Interviewer: The starting design is an antibody Fv: VH: QVQLQESGPGLVKPSETLSLTCSVSGASISRYQWIWIRQPAGKGLEWIGRFYVFGSPYYNPSLRSRVTMSVDTSKNQFSLKLTSVTAADTAVYYCARLGANDGGSGSGYYWGQGTLVTVSS VL: DIQMTQSPATLSASVGDRVSITCRASQSVYDYLAWYQQKPGKAPKLLIYKASNLESGVPSRFSGSGSGSEFTLTISSLQPDDFAIYYCQQDQRSPDTFGQGTKVEIK

Its target is an HMA domain-containing protein from Neisseriaceae: MSQSKMTITGLSNKADADKVAENTASVVGVKFVNVNYEQGFAIITHGDDFDAEAFKAAVNNLGFTAA

This is the structural model for those sequences.
Amino acid sequence: MSQSKMTITGLSNKADADKVAENTASVVGVKFVNVNYEQGFAIITHGDDFDAEAFKAAVNNLGFTAA
Amino acid sequence: QVQLQESGPGLVKPSETLSLTCSVSGASISRYQWIWIRQPAGKGLEWIGRFYVFGSPYYNPSLRSRVTMSVDTSKNQFSLKLTSVTAADTAVYYCARLGANDGGSGSGYYWGQGTLVTVSS
Amino acid sequence: DIQMTQSPATLSASVGDRVSITCRASQSVYDYLAWYQQKPGKAPKLLIYKASNLESGVPSRFSGSGSGSEFTLTISSLQPDDFAIYYCQQDQRSPDTFGQGTKVEIK
Repeated sequence: MSQSKMTITGLSNKADADKVAENTASVVGVKFVNVNYEQGFAIITHGDDFDAEAFKAAVNNLGFTAA
Repeated sequence: QVQLQESGPGLVKPSETLSLTCSVSGASISRYQWIWIRQPAGKGLEWIGRFYVFGSPYYNPSLRSRVTMSVDTSKNQFSLKLTSVTAADTAVYYCARLGANDGGSGSGYYWGQGTLVTVSS
Repeated sequence: DIQMTQSPATLSASVGDRVSITCRASQSVYDYLAWYQQKPGKAPKLLIYKASNLESGVPSRFSGSGSGSEFTLTISSLQPDDFAIYYCQQDQRSPDTFGQGTKVEIK
């Protein structure tokens, strides 16, 4: 298992963080997602098949911005 | 199970720095977010700050100018420093684990047993 | 900062009573509210998370309700073990904040 850090802008509170975690949990390779809204990032625990672009797309579809 | 143990000096002189360490067993420190809270005798709970190893600590604005939190991942410990202490800083200090937000059950804090720090000449 | 206000400050009750403690937030915290029990000389213990979810190992006589800015902790039949101080806490937005506490004492 590996961990990746992804910057996410537009998060304001715990509800936004949970929305990201819930809507990215099914992305290929994701085991779990921890989101920190205060500093705007996610830590993704994942396998080698992790689809980072699908992760970003899921975040963007929620109205936030993944880098 | 995840266990938390606070440690540090019980007595600190005014104007000096209060230093505490929380030792974590049963999980890697990178798995969770961690908190320091304090409680003066017979009073309510005051949140000090939150730490996650992949980011910078977030401090309560009321204490931000005097507080620093840090981590030693090799020892699976995180620490609190509070500078320029006065008698008003006398309290029981708790470290706590924040519940995960990774799609599992809940939020909420799981507390260590606490350690009393007295600020006195 | 989100202010959390509990009422009553002190609640005197008898074993077997149904008791309720109210927690009000100065702005919406959605359901990001926890309840803790604290006995003298002990750390707070999590009772309820996410407004209404009972923590594992907590007796079913404890329940939580509410959302937004008003929340209630209810003990359906007070037991001797329940005499303690109770705190609500929001974690919707940092800094996390606690109510001032409600002491439940024996009549």

How does it sit?

Designer: All structures and outcomes here are computed, not measured. Numbering runs sequentially along each chain, and residues without a VH or VL label are the target's. VH Y52 and VH F54 lie against the target's strands around F41 and I43, while VH R50 forms a salt bridge with E38. VL Y32 rests on helical K14, A15 and D18, and CDR-L3 reaches the loops carrying N13 and Y37.

Interviewer: Do F to Y at position 54 and D to I at position 102, both in VH, make binding less effective?

Designer: Yes, less effective, by prediction. VH F54 normally contacts Q3, F41 and I43, and VH D102 contacts F32. The variant has no reliable pose, and neither mutation can be blamed alone.

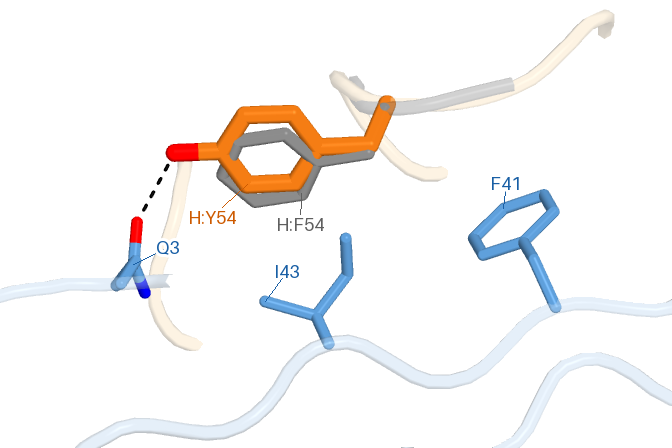
VH F to Y at position 54 near Q3, F41 and I43, with the old side chain gray, the new orange and target residues blue. The close-ups each come from a single predicted structure, whose polar contacts are dashed; the text follows the consensus of the predictions, so the two can differ.

Interviewer: True or false: S to R at position 56 of VH would outperform the parent, the best design so far.

Designer: False, it is predicted to underperform. The serine's backbone hydrogen-bonds to Q39. Arginine may be too bulky there, though its placement is uncertain.

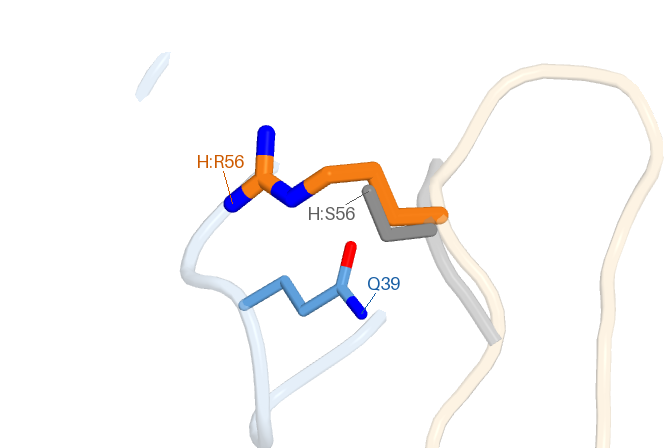
VH S to R at position 56, beside Q39.

Interviewer: True or false: S to R at position 94 of VL weakens binding.

Designer: True, predicted binding weakens. The serine hydrogen-bonds to Y37 and E38. Arginine could complement the charge of E38, but perhaps cannot fit where a small hydroxyl does. No dependable structure settles it.

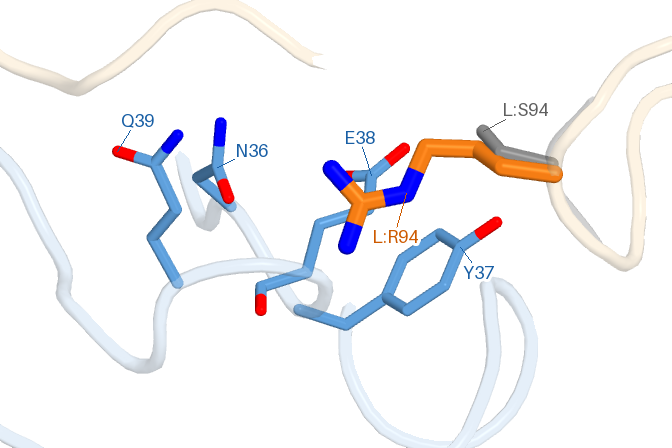
VL S to R at position 94, overlaid on the parent's pose near Y37 and E38.

Interviewer: Does R to Q at position 93 of VL make the binder less effective?

Designer: No, it is expected to be about equally effective. The arginine hydrogen-bonds to the backbone of S12. Glutamine's placement is unresolved, but the tie suggests the positive charge is dispensable.

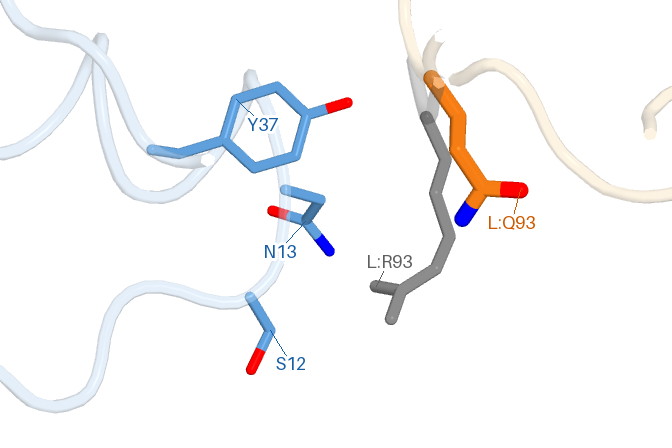
VL R to Q at position 93, near S12, N13 and Y37.

Interviewer: Would S to N at position 56 of VH, with R to D at position 93 of VL, beat the parent?

Designer: No, it is predicted to fall behind. Without a trustworthy pose, the fate of the bonds to Q39 and S12 is unknown. The larger amide, the reversed charge or both could be responsible.

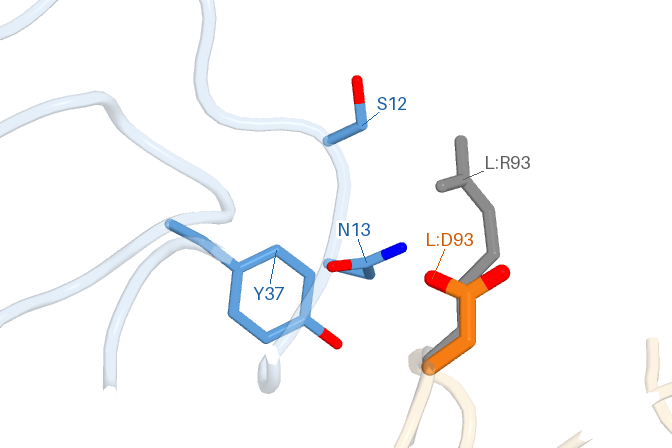
VL R to D at position 93, near S12, N13 and Y37.

Interviewer: True or false: R to L at position 93 of VL makes a weaker binder.

Designer: False, modelled binding barely shifts. Leucine exchanges the S12 bond for packing against N13 and Y37, while VL Q92 loses its backbone bond to Y37. These changes may cancel. The starting design remains the parent.

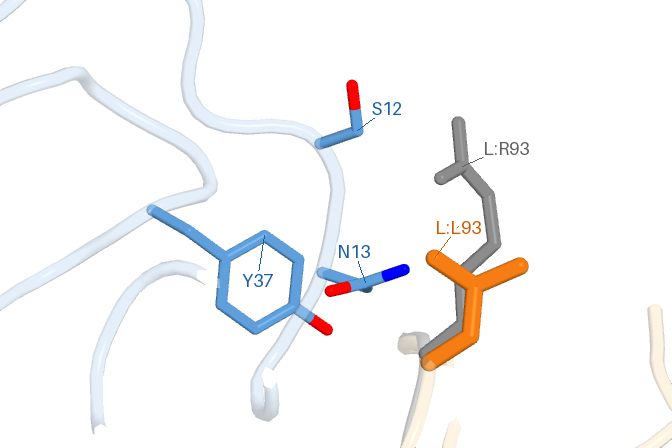
VL R to L at position 93, near S12, N13 and Y37.

Interviewer: Does L to Q at position 98 of VH render it less effective?

Designer: No, more effective in the prediction, and this becomes the parent. The CDR-H3 leucine has no stable target contact, and glutamine only grazes K14. Elsewhere, VH Q33 gains a hydrogen bond to N36, and VL Q92 loses its backbone bond to Y37. The benefit may be indirect, with the polar amide helping to position other residues.

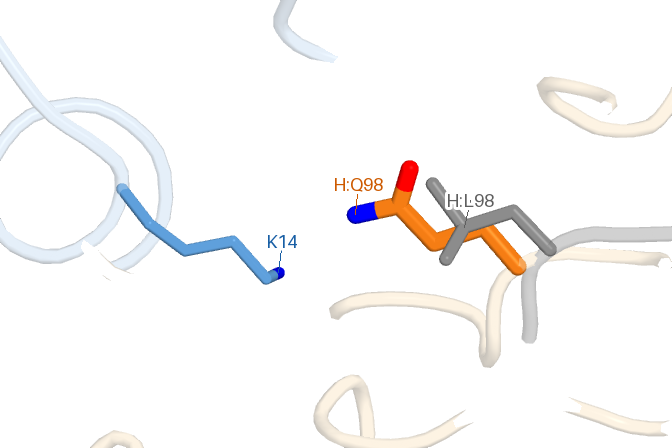
VH L to Q at position 98, beside K14.

Interviewer: True or false: P to A at position 57 of VH would outperform that parent.

Designer: False, they are predicted to tie, so proline stays. Both residues merely brush Q39, and VH F54 shifts its packing from F41 to Q3. Proline's rigid ring seems unnecessary here.

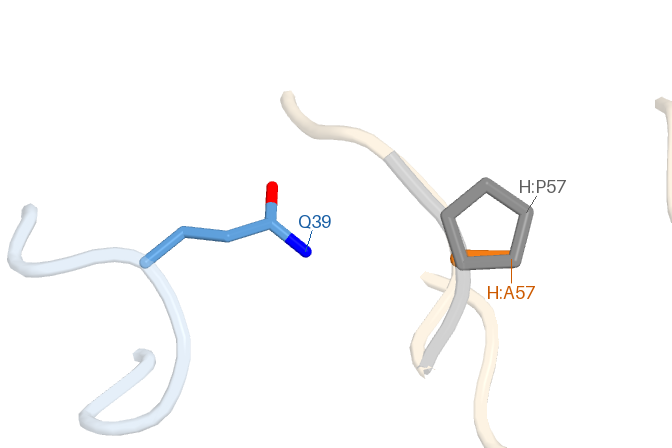
VH P to A at position 57, beside Q39.

Interviewer: True or false: S to N at position 56 of VH, plus S to N at position 94 of VL, weakens binding.

Designer: True, predicted binding is far weaker. The serines bond to the loop from Y37 to Q39, and no reliable pose emerges with the asparagines. Crowding would fit every variant so far at these positions, but the mutations' separate shares are unknown.

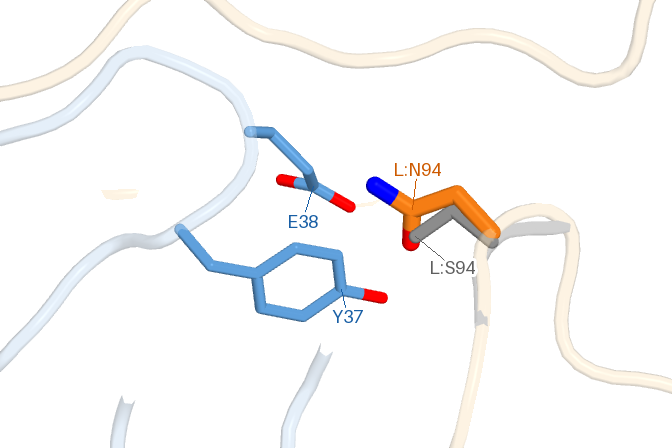
VL S to N at position 94, overlaid on the parent's pose near Y37 and E38.

Interviewer: Does D to P at position 102 of VH reduce effectiveness?

Designer: No, computed binding is about equal, and the parent stands. Neither residue holds a steady contact in this background. The backbones of VH G103 and VH S105 gain bonds to E22 and D18 respectively, and VL Y30 meets A15. The contacts don't explain why no gain follows.

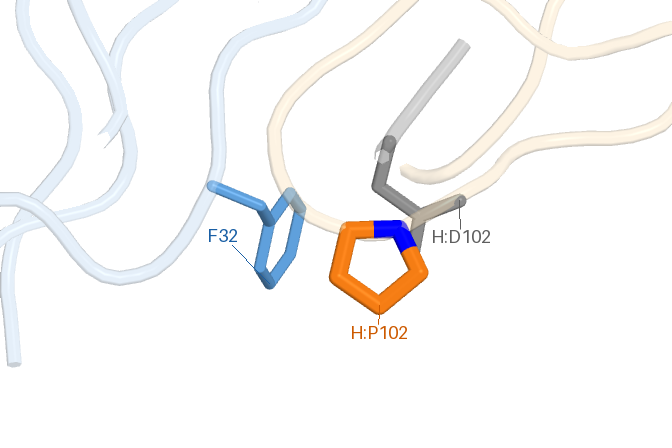
VH D to P at position 102, with F32.

Interviewer: Would S to G at position 30 of VH outdo the parent?

Designer: No, a tie is expected, so serine stays. A glancing contact with Q3 gives way to one with N34, and VL Y30 again meets A15. This CDR-H1 position looks peripheral.

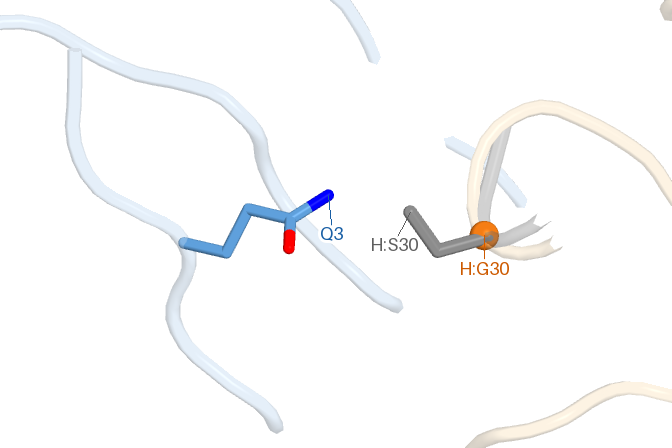
VH S to G at position 30, with Q3.

Interviewer: True or false: G to L at position 103 of VH, with Q to L at position 92 of VL, makes a weaker binder.

Designer: False, it is predicted to be stronger, and both carry forward. VH L103 lightly touches A21, where glycine has no lasting contact. VL L92 keeps the N13 packing and the backbone bond with K14, and trades a hydrogen bond to A15 for packing against it, joined by VL Y30. Nonpolar cover may suit this helical surface, though neither mutation is isolated.

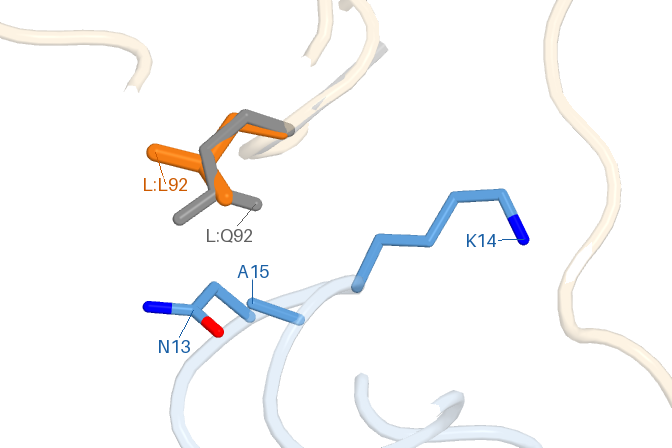
VL Q to L at position 92, near N13, K14 and A15.

Interviewer: Does Y to I at position 52 of VH make binding less effective?

Designer: No, it is predicted to be far more effective, giving a new parent. Tyrosine hydrogen-bonds to N34 and lies against N34, F41 and I43. Isoleucine sits along N34, V35 and N36, still touching I43. VH Q33 now bonds to N34 instead of V35, the VH S56 backbone switches from Q39 to N36, and the VH P57 backbone takes up Q39. VH F54 loses its bond to K5. The smaller, branched side chain plausibly lets CDR-H2 settle closer to the strand.

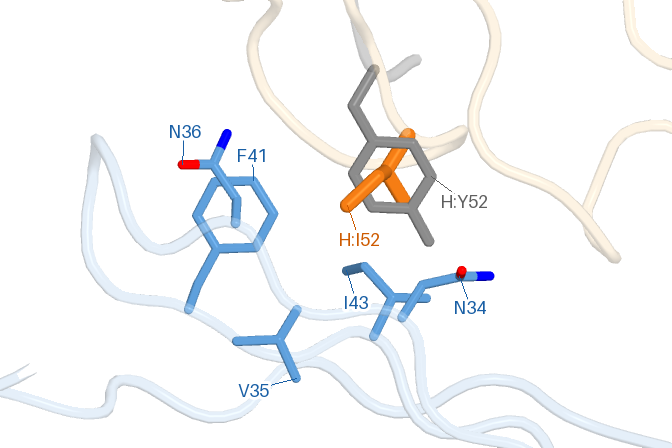
VH Y to I at position 52, among N34, V35, N36, F41 and I43.

Interviewer: True or false: N to Y at position 101 of VH would outperform this parent.

Designer: False, the modelled result is a tie, and asparagine stays. It contacts A17 and hydrogen-bonds to D18 and the backbones of V33 and V35. Tyrosine instead bonds to and leans on E22, while VH Q33 loses N34 and VH A100 loses F32. The contacts don't show why these losses cost so little.

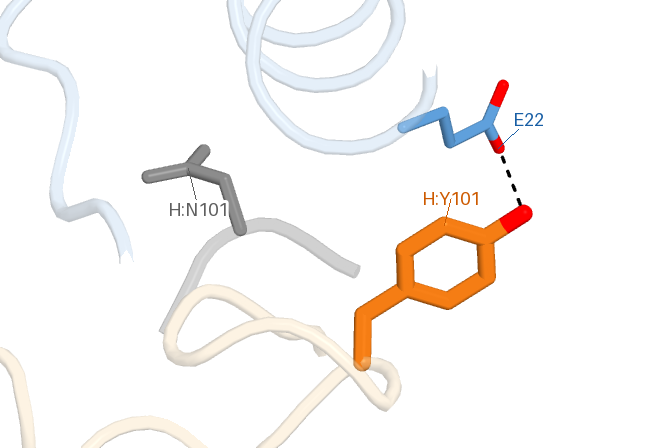
VH N to Y at position 101, near E22, with the parent overlaid on the variant's pose.

Interviewer: True or false: R to F at position 31 of VH weakens binding.

Designer: False, predicted binding hardly moves, so arginine stays. Both rest on F32, and phenylalanine adds T45. VH Y32 gains contacts with F32 and N34, and VH Q33 with V35. However, VH S56 loses N36, VH A100 loses F32 and VH N101 loses A17, apparently an even exchange.

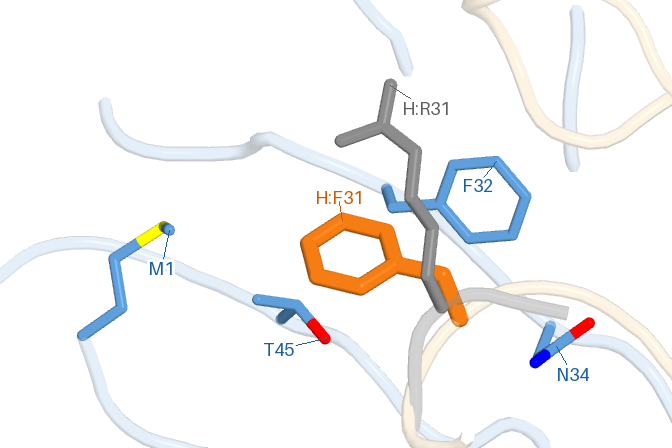
VH R to F at position 31, near F32, N34 and T45.

Interviewer: Which design comes out best?

Designer: The one with Y to I at position 52, L to Q at position 98 and G to L at position 103 in VH, plus Q to L at position 92 in VL. It is predicted to bind far better than the start: VH: QVQLQESGPGLVKPSETLSLTCSVSGASISRYQWIWIRQPAGKGLEWIGRFIVFGSPYYNPSLRSRVTMSVDTSKNQFSLKLTSVTAADTAVYYCARQGANDLGSGSGYYWGQGTLVTVSS VL: DIQMTQSPATLSASVGDRVSITCRASQSVYDYLAWYQQKPGKAPKLLIYKASNLESGVPSRFSGSGSGSEFTLTISSLQPDDFAIYYCQQDLRSPDTFGQGTKVEIK

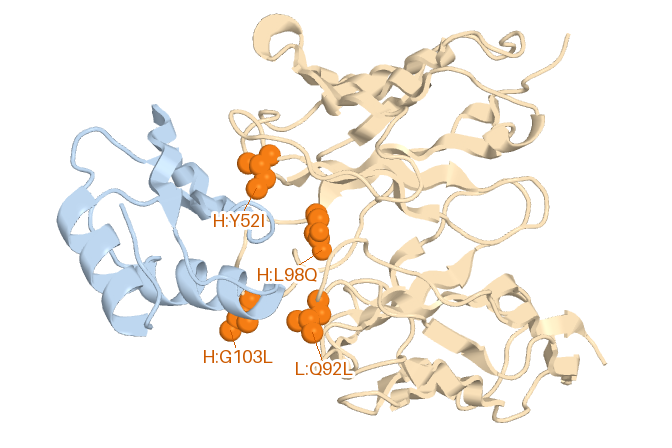
The final complex, with the target pale blue, the binder pale orange and side chains that differ from the start as orange spheres.

Interviewer: What does this target want from a binder?

Designer: The predictions favor a compact hydrophobic side chain at VH 52 against the strands, polar glutamine at VH 98, and leucines, judged as a pair, at VH 103 and VL 92 by the helix. Around them, VH F54 covers I43, VH R50 pairs with E38 and VL Y32 bonds to D18, though none is varied alone. VL 93 accepts glutamine or leucine without benefit. The predictions also favor keeping small serines at VH 56 and VL 94, and avoiding larger side chains there, beside the target's loop from Y37 to Q39.